The target is a thioesterase domain-containing protein from Pseudomonadota.

Target sequence: MPDTASAIPAGFRPIVMGGPFIEANGPLYGRWTGEKLQLGFRVEHRHTNPIGTCHGGMLASFCDMLLPAMTMYQGTDGRRSFLPTINLQIDYIGAAPLGAWVQGEGDVPQRTRTMVFAQALVAADGVPALRTSGIFRYRPPQDDAPLDFDPLRLREN

Starting minibinder sequence: MTRRERLEIQRKMLRNQLEQFDRMERMIERSGNGKANKKPRRRLRKLKRRTERQLRAVERMMQ

Here is the predicted structure of the unmutated complex.
Amino acid sequence: MPDTASAIPAGFRPIVMGGPFIEANGPLYGRWTGEKLQLGFRVEHRHTNPIGTCHGGMLASFCDMLLPAMTMYQGTDGRRSFLPTINLQIDYIGAAPLGAWVQGEGDVPQRTRTMVFAQALVAADGVPALRTSGIFRYRPPQDDAPLDFDPLRLREN
Amino acid sequence: MTRRERLEIQRKMLRNQLEQFDRMERMIERSGNGKANKKPRRRLRKLKRRTERQLRAVERMMQ
Repeated sequence: MPDTASAIPAGFRPIVMGGPFIEANGPLYGRWTGEKLQLGFRVEHRHTNPIGTCHGGMLASFCDMLLPAMTMYQGTDGRRSFLPTINLQIDYIGAAPLGAWVQGEGDVPQRTRTMVFAQALVAADGVPALRTSGIFRYRPPQDDAPLDFDPLRLREN
Repeated sequence: MTRRERLEIQRKMLRNQLEQFDRMERMIERSGNGKANKKPRRRLRKLKRRTERQLRAVERMMQ
């Protein structure tokens, strides 16, 4: 049965991020509020475990996209960065049922010369699902590409 | 990065985690769905206590 009530919340646009893995497991959506980078996705049947809630691994993959995306927008100097994951921590609090809109946002509390630290809260239909934090290697690009403050094309109108 | 700098970052991140748990508790209280919130509330309390212990351990290592 199609779920027409599962429309994507206003202002979210599909994003291209994460390569073939996210292409197979997305789509993911993004929204820039002027202050926070938000990502989200709709839990579909292909994301679920046998009891009908979103697989923890899918949620972890979502977190691994959310945290770097936040660093591209919040406190950025506009330089393109290669951000391999060093550490990803997740505390699962509640389930994300089939059909739920999963949405996350957070903060980038620390940058060093070589690392970026980010943290976020994720909710399913407004009910807390998890908290996450991560450490990413901050590595300036090897070229002189122009500055880009909107790498996910969320500010274009 | 020095050992002291790592500990300072750890302390900051643990404090931020406690703030995240407090915000999640407030979200749960505002939802008004008491039955659906029992397991998340209980899990949050356990995680918060563990994080507090971790924070105290880091603070001791910085003395």

Nothing here rests on measurement: every structure and every effect on binding is a computed prediction.

The first change is Met1→Tyr, in the loop that begins the binder, and its predicted effect is a looser hold on the target. Methionine rests against target Met115, whereas tyrosine hydrogen-bonds to target Thr112. Along the first helix, the binder gains contacts with target Ile135, Gln89 and Arg131 but loses some with Pro109 and Gln110. The helix may be settling differently, at a net cost. The starting design remains the running best.

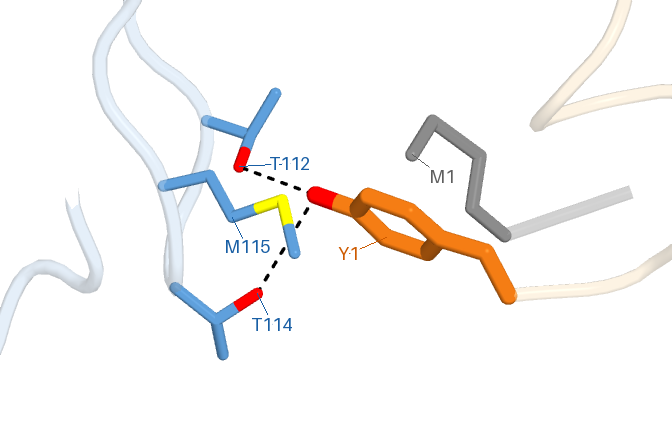
Met1→Tyr near target Thr112, Thr114 and Met115, with the old side chain in gray, the new one in orange and target residues in blue. Each close-up shows one of several predicted models, with close polar atoms joined by dashes; the text goes by what most predictions agree on, which may be fewer bonds.

Predicted binding under Asn16→His, in the first helix, is preserved. Asparagine lies against target Gln119, and the histidine ring touches target Pro109 instead. This looks like an even trade between contacts, and Asn16 stays.

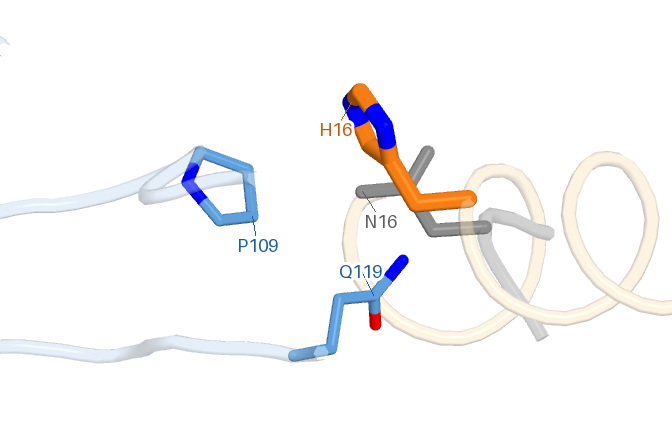
Asn16→His with target Pro109 and Gln119.

In the model, the Gln17→Arg candidate seems to bind more strongly than the running best. Glutamine at this first-helix position only leans on target Arg131. Arginine keeps that contact and hydrogen-bonds to target Gln89, while binder Gln20 and Phe21 add packing against target Arg131 and Asp91, respectively. Bringing positive charges together usually carries a cost, but arginines can stack their flat ends, and the added contacts apparently outweigh any repulsion. Arg17 is carried forward.

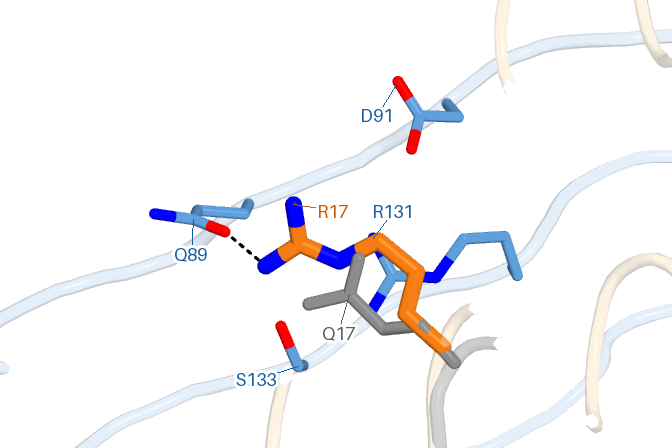
Gln17→Arg among target Gln89, Asp91, Arg131 and Ser133.

The next change is Met1→Trp/Arg17→Leu, and the predicted hold is far looser. The candidate cannot be placed reliably on the target, so its contacts are unknown. Binder Met1 only grazes target Met115, but leucine cannot supply the hydrogen bond that Arg17 makes to target Gln89. That makes position 17 a plausible cause, though the pair is not separated. Neither replacement is kept.

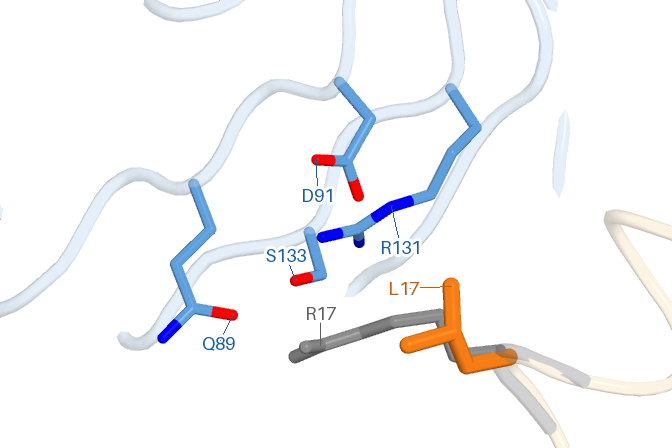
Arg17→Leu with target Gln89, Asp91, Arg131 and Ser133.

Under Asn16→Asp/Gln20→Arg/Met27→Tyr/Arg50→Gln, predicted binding is severely impaired, and no dependable bound arrangement emerges. In the running best, binder Asn16 hydrogen-bonds to target Gln119, Met27 touches target Pro128, and Arg50 has no lasting partner. Binder Gln20 hydrogen-bonds to both target Arg131 and the backbone of target Ala120. Its amide can donate and accept hydrogen bonds, while an arginine side chain only donates and would bring more positive charge toward Arg131. That may contribute, but any of the replacements could be responsible, and all are dropped.

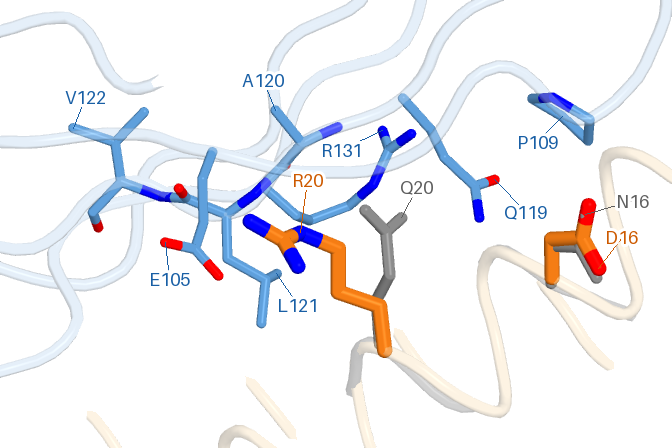
Gln20→Arg and Asn16→Asp, with the variant laid onto the earlier design's pose, near target Pro109, Gln119, Ala120, Leu121 and Arg131.

It seems that the Arg17→Tyr/Phe21→Arg/Pro40→Glu/Leu44→Val candidate binds far less strongly than the running best, by prediction, and its position on the target is uncertain. It removes the arginine that bonds to target Gln89 and puts a positive charge where Phe21 lies against target Asp91 and Arg131. In the binder's second helix, it also alters Leu44, which contacts target Ile93, and Pro40, which only brushes it. The loss cannot be assigned to one replacement, and the running best stands.

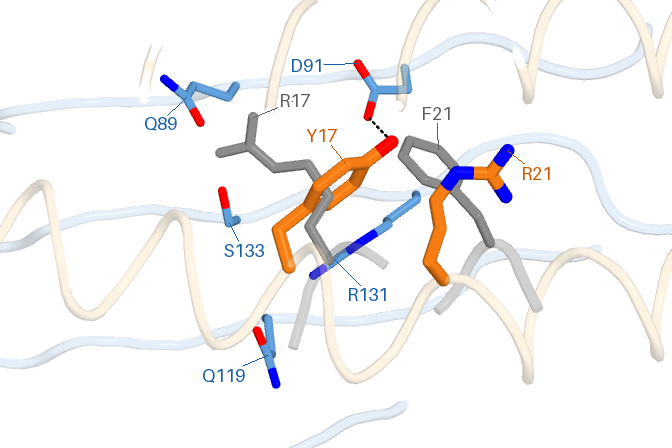
Arg17→Tyr and Phe21→Arg near target Gln89, Asp91, Gln119, Arg131 and Ser133.

With the change Lys12→Phe, in the first helix, the predicted hold is tighter. Lysine hydrogen-bonds to target Gln110 and the backbone of Pro109. Phenylalanine gives those bonds up and settles against the rings of target Pro109 and Phe117. Exposed hydrogen bonds compete with water, so covering this nonpolar patch is probably worth more. Farther along, binder Gln20 gains a bond to the backbone of target Thr132, and binder Arg23 leaves target Leu121 for a salt bridge with Asp107. Phe12 joins the running best.

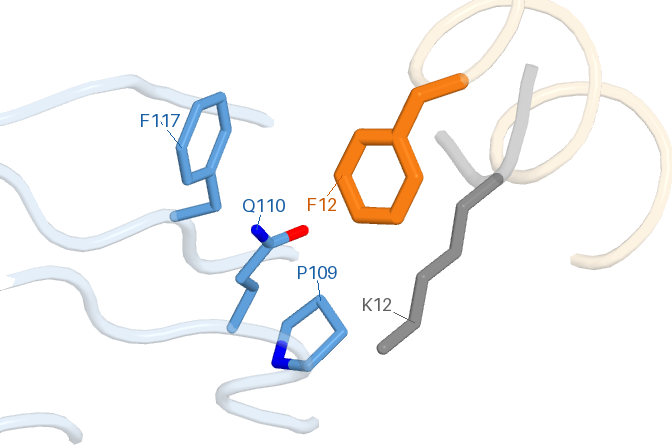
Lys12→Phe beside target Pro109, Gln110 and Phe117.

Predicted binding under Met24→Leu/Ser31→Leu, both in the first helix, is improved. Leu24 keeps methionine's contacts with target Ile93, Leu121, Pro128 and Arg131, giving up Leu130. Ser31 has no stable partner, whereas Leu31 reaches target Val127, and binder Arg23 regains its contact with target Leu121. Leucine favors helices and suits this largely nonpolar surface, so either replacement could help. Both are kept.

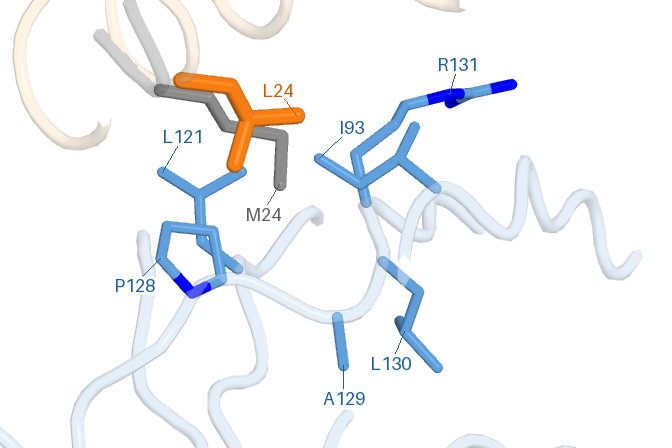
Met24→Leu amid target Ile93, Leu121, Pro128, Leu130 and Arg131.

The Arg23→Gln/Ile28→Leu/Leu44→Val/Arg45→Met candidate appears in the model to bind more strongly than the running best. Gln23 still touches target Leu121 but lacks the salt bridge to Asp107. Leu28 and Val44 keep their predecessors' contacts with target Pro128 and Ile93, respectively, and position 45 stays out of steady contact. The contacts do not explain the gain, though they show that a design can improve without that salt bridge. The whole set is carried forward.

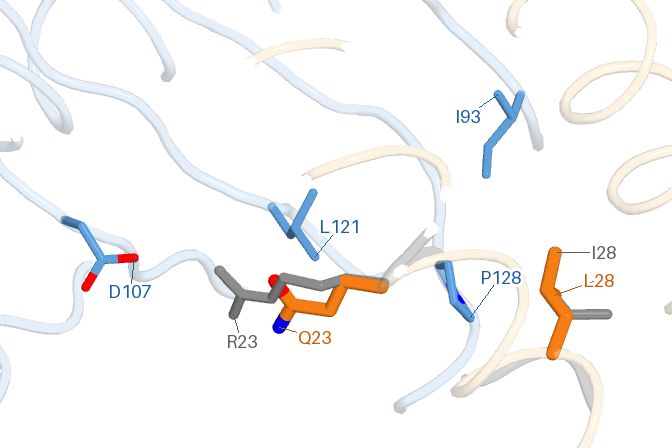
Arg23→Gln and Ile28→Leu with target Ile93, Asp107, Leu121 and Pro128.

The change Ala36→Arg, early in the second helix, leaves the predicted hold neither tighter nor looser. Neither side chain engages the target consistently, so the extra length and charge find no evident use here. The running best keeps alanine.

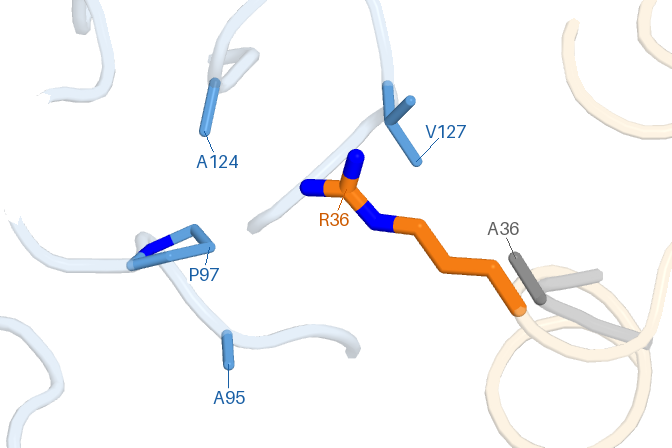
Ala36→Arg near target Ala95, Pro97, Ala124 and Val127.

Under Lys46→Met, also in the second helix, predicted binding is preserved. This position makes no sustained contact before or after, which probably explains why removing its charge matters little. Lys46 stays.

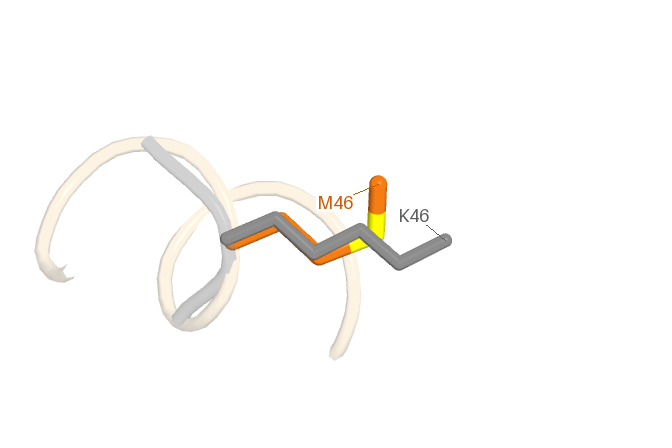
Lys46→Met, with no target residue close enough to be drawn.

It seems from the prediction that the Arg17→Trp candidate binds far less strongly than the running best. Tryptophan lies against target Gln89 and Arg131 and hydrogen-bonds to Ser133, but the bond to Gln89 is gone, and binder Met13 loses contact with target Phe117. Removing the neighboring like charges is evidently not enough. A broad, rigid ring probably fits this polar site less well than a slender, flexible chain, and may disturb the preceding helical turn. Arg17 is retained.

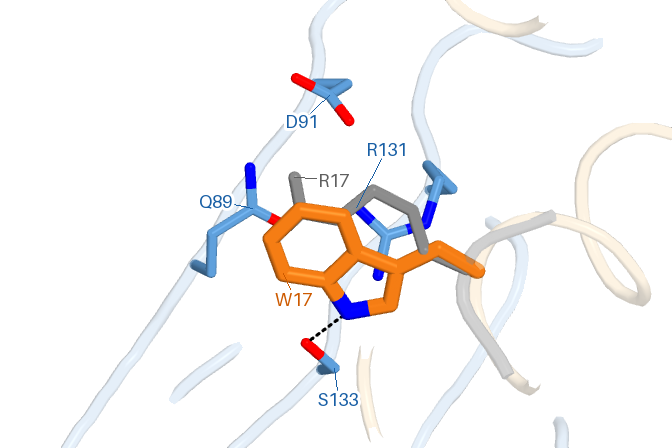
Arg17→Trp among target Gln89, Asp91, Arg131 and Ser133.

For the change Gln23→Glu, the predicted hold is neither tighter nor looser. The side chains are nearly the same shape, and both rest against target Leu121. That contact presumably depends on their carbon stems more than on the charge at the tip. Gln23 remains.

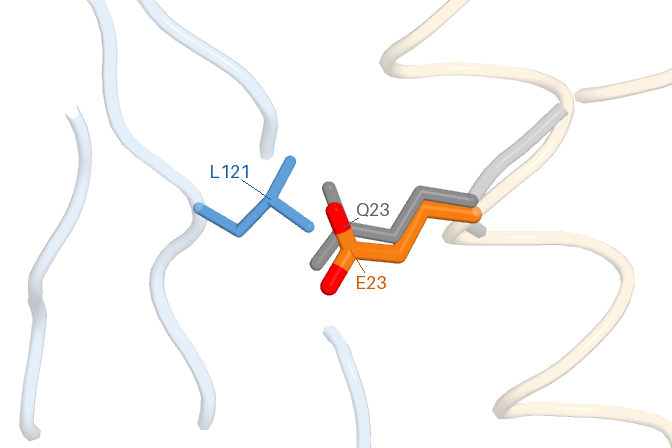
Gln23→Glu beside target Leu121.

Predicted binding under Phe21→Ile/Gly34→Thr/Lys35→Pro/Ala36→Arg is improved. Ile21 gives up phenylalanine's contacts with target Asp91 and Arg131, and binder Leu47 now touches Arg131 while Leu24 ceases to. Thr34, in the loop between the helices, and Pro35, at the start of the second, have no steady target partners. Arg36, however, now lies along target Pro97 and Val127 and hydrogen-bonds to the backbone of Ala124.

Since Ala36→Arg alone changed little, any benefit from it appears to depend on the accompanying replacements. Threonine and proline allow fewer backbone shapes than glycine and lysine, and may hold the turn so that the arginine reaches the target. No replacement can take sole credit, and the set becomes the running best.

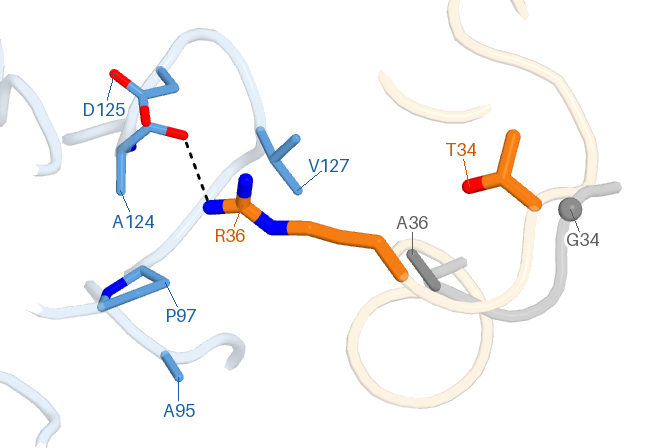
Ala36→Arg and Gly34→Thr near target Ala95, Pro97, Ala124, Asp125 and Val127.

The Phe12→Met/Arg36→Tyr/Arg43→Lys/Leu47→Ile candidate appears, as modelled, to bind far less strongly than the running best. Met12 no longer touches target Pro109, and Tyr36 retains none of arginine's steady contacts. Lys43 still meets target Ile93 but lacks Arg43's hydrogen bond to the backbone of target Tyr92. Ile47 keeps target Asp91 but loses Arg131, against which binder Gln20 also stops packing. Even conservative replacements shed contacts here, and the losses probably add up. None is kept.

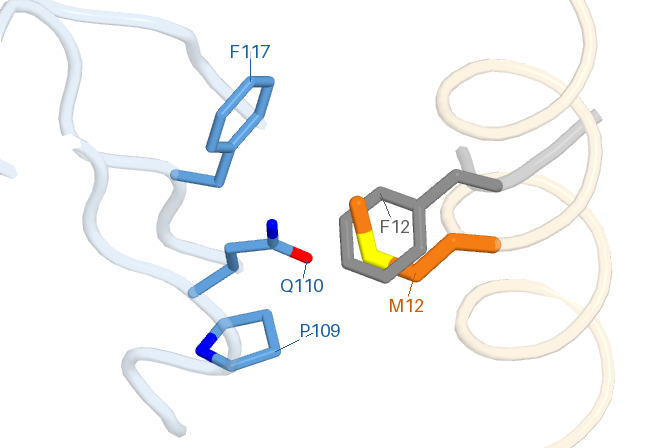
Phe12→Met beside target Pro109, Gln110 and Phe117.

With the change Gln20→Tyr/Leu24→Tyr/Pro40→Leu/Val44→Phe, the predicted hold is far looser, and the model finds no convincing placement. Every replacement adds bulk at an existing contact. Binder Leu24, Pro40 and Val44 all meet target Ile93, and Gln20 is hydrogen-bonded to the target's strands. Crowding is a reasonable guess, but there are no reliable new contacts to confirm it. The running best is unchanged.

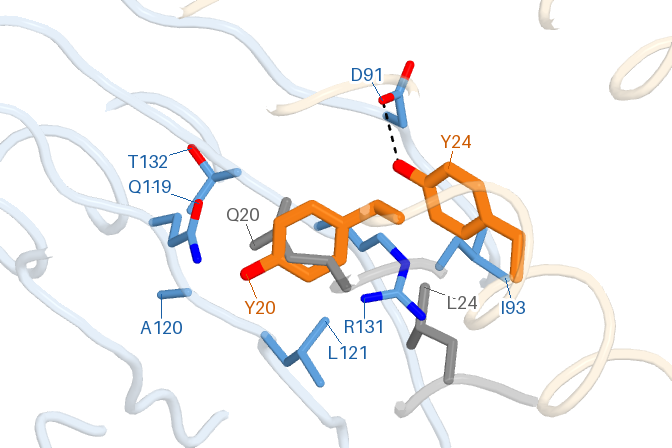
Gln20→Tyr and Leu24→Tyr near target Asp91, Ile93, Gln119, Ala120, Leu121, Arg131 and Thr132.

Under Gln20→Tyr alone, predicted binding is severely impaired. Tyrosine makes extensive contact, including hydrogen bonds to target Asp107 and the backbones of Asp107 and Gln119, and binder Asn16 gains a bond to target Gln119. Yet glutamine's bonds to target Arg131 and the backbones of Ala120 and Thr132 disappear. Binder Phe12 also loses target Phe117, and binder Leu47 loses target Arg131. The compact amide seems to satisfy this site in a way the ring cannot, and this replacement alone could account for much of the previous candidate's loss. Gln20 stays.

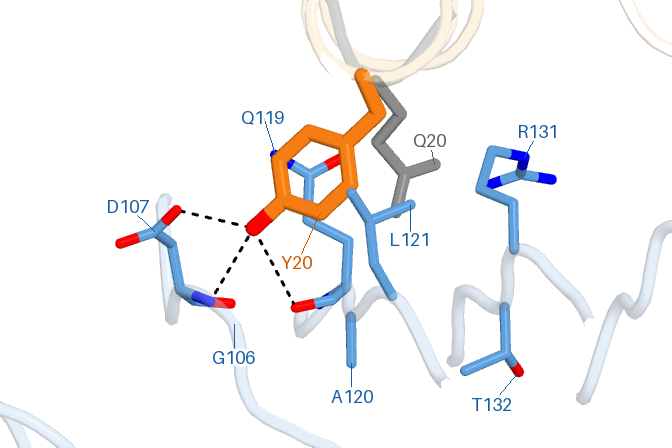
Gln20→Tyr among target Asp107, Gln119, Ala120, Leu121, Arg131 and Thr132.

The best design overall is the candidate that introduced Phe21→Ile/Gly34→Thr/Lys35→Pro/Ala36→Arg, on top of Gln17→Arg, Lys12→Phe, Met24→Leu/Ser31→Leu and Arg23→Gln/Ile28→Leu/Leu44→Val/Arg45→Met. It is predicted to bind far more strongly than the starting design, with a confidently modelled interface.

Final sequence: MTRRERLEIQRFMLRNRLEQIDQLERMLERLGNTPRNKKPRRRVMKLKRRTERQLRAVERMMQ

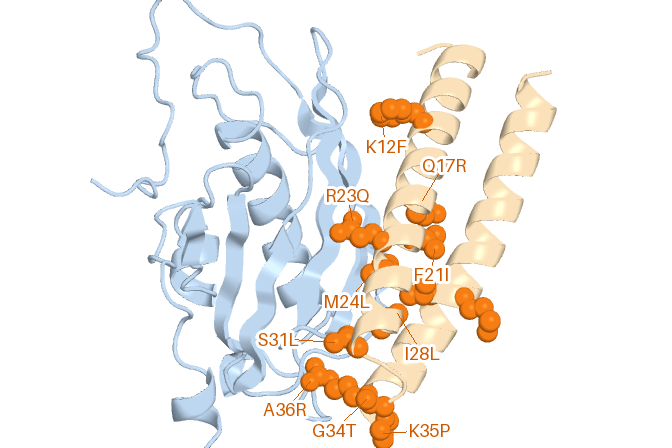
The whole final complex, with the target in pale blue, the binder in pale orange and side chains that differ from the start as orange spheres.

Against this target, the predictions favor a polar center flanked by nonpolar contacts. At the center, binder position 20 is best served by glutamine, bonding to target Arg131 and the backbones of Ala120 and Thr132, and position 17 by arginine, reaching target Gln89. On one flank, phenylalanine at binder position 12 covers target Pro109 and Phe117, with Ile9 and Met13 also meeting Phe117. On the other, medium-sized nonpolar side chains at binder positions 24, 27, 28 and 31 cover target Ile93, Leu121, Pro128 and Val127.

In the second helix, the favored arrangement has compact Pro40 and Val44 against target Ile93, Arg36 and Arg43 bonding to the target's backbone, Leu47 against target Asp91 and Arg131, and Arg50 forming a salt bridge with Asp91. These preferences are less certain because they rest mostly on combined replacements, and Arg36 makes its contacts only alongside Ile21, Thr34 and Pro35. Charge seems to matter little at binder positions 23 and 46. The predictions argue most clearly against large aromatic rings at positions 17 and 20, and more tentatively against added bulk around target Ile93 or tyrosine at position 1, where a new hydrogen bond does not make up for contacts lost elsewhere.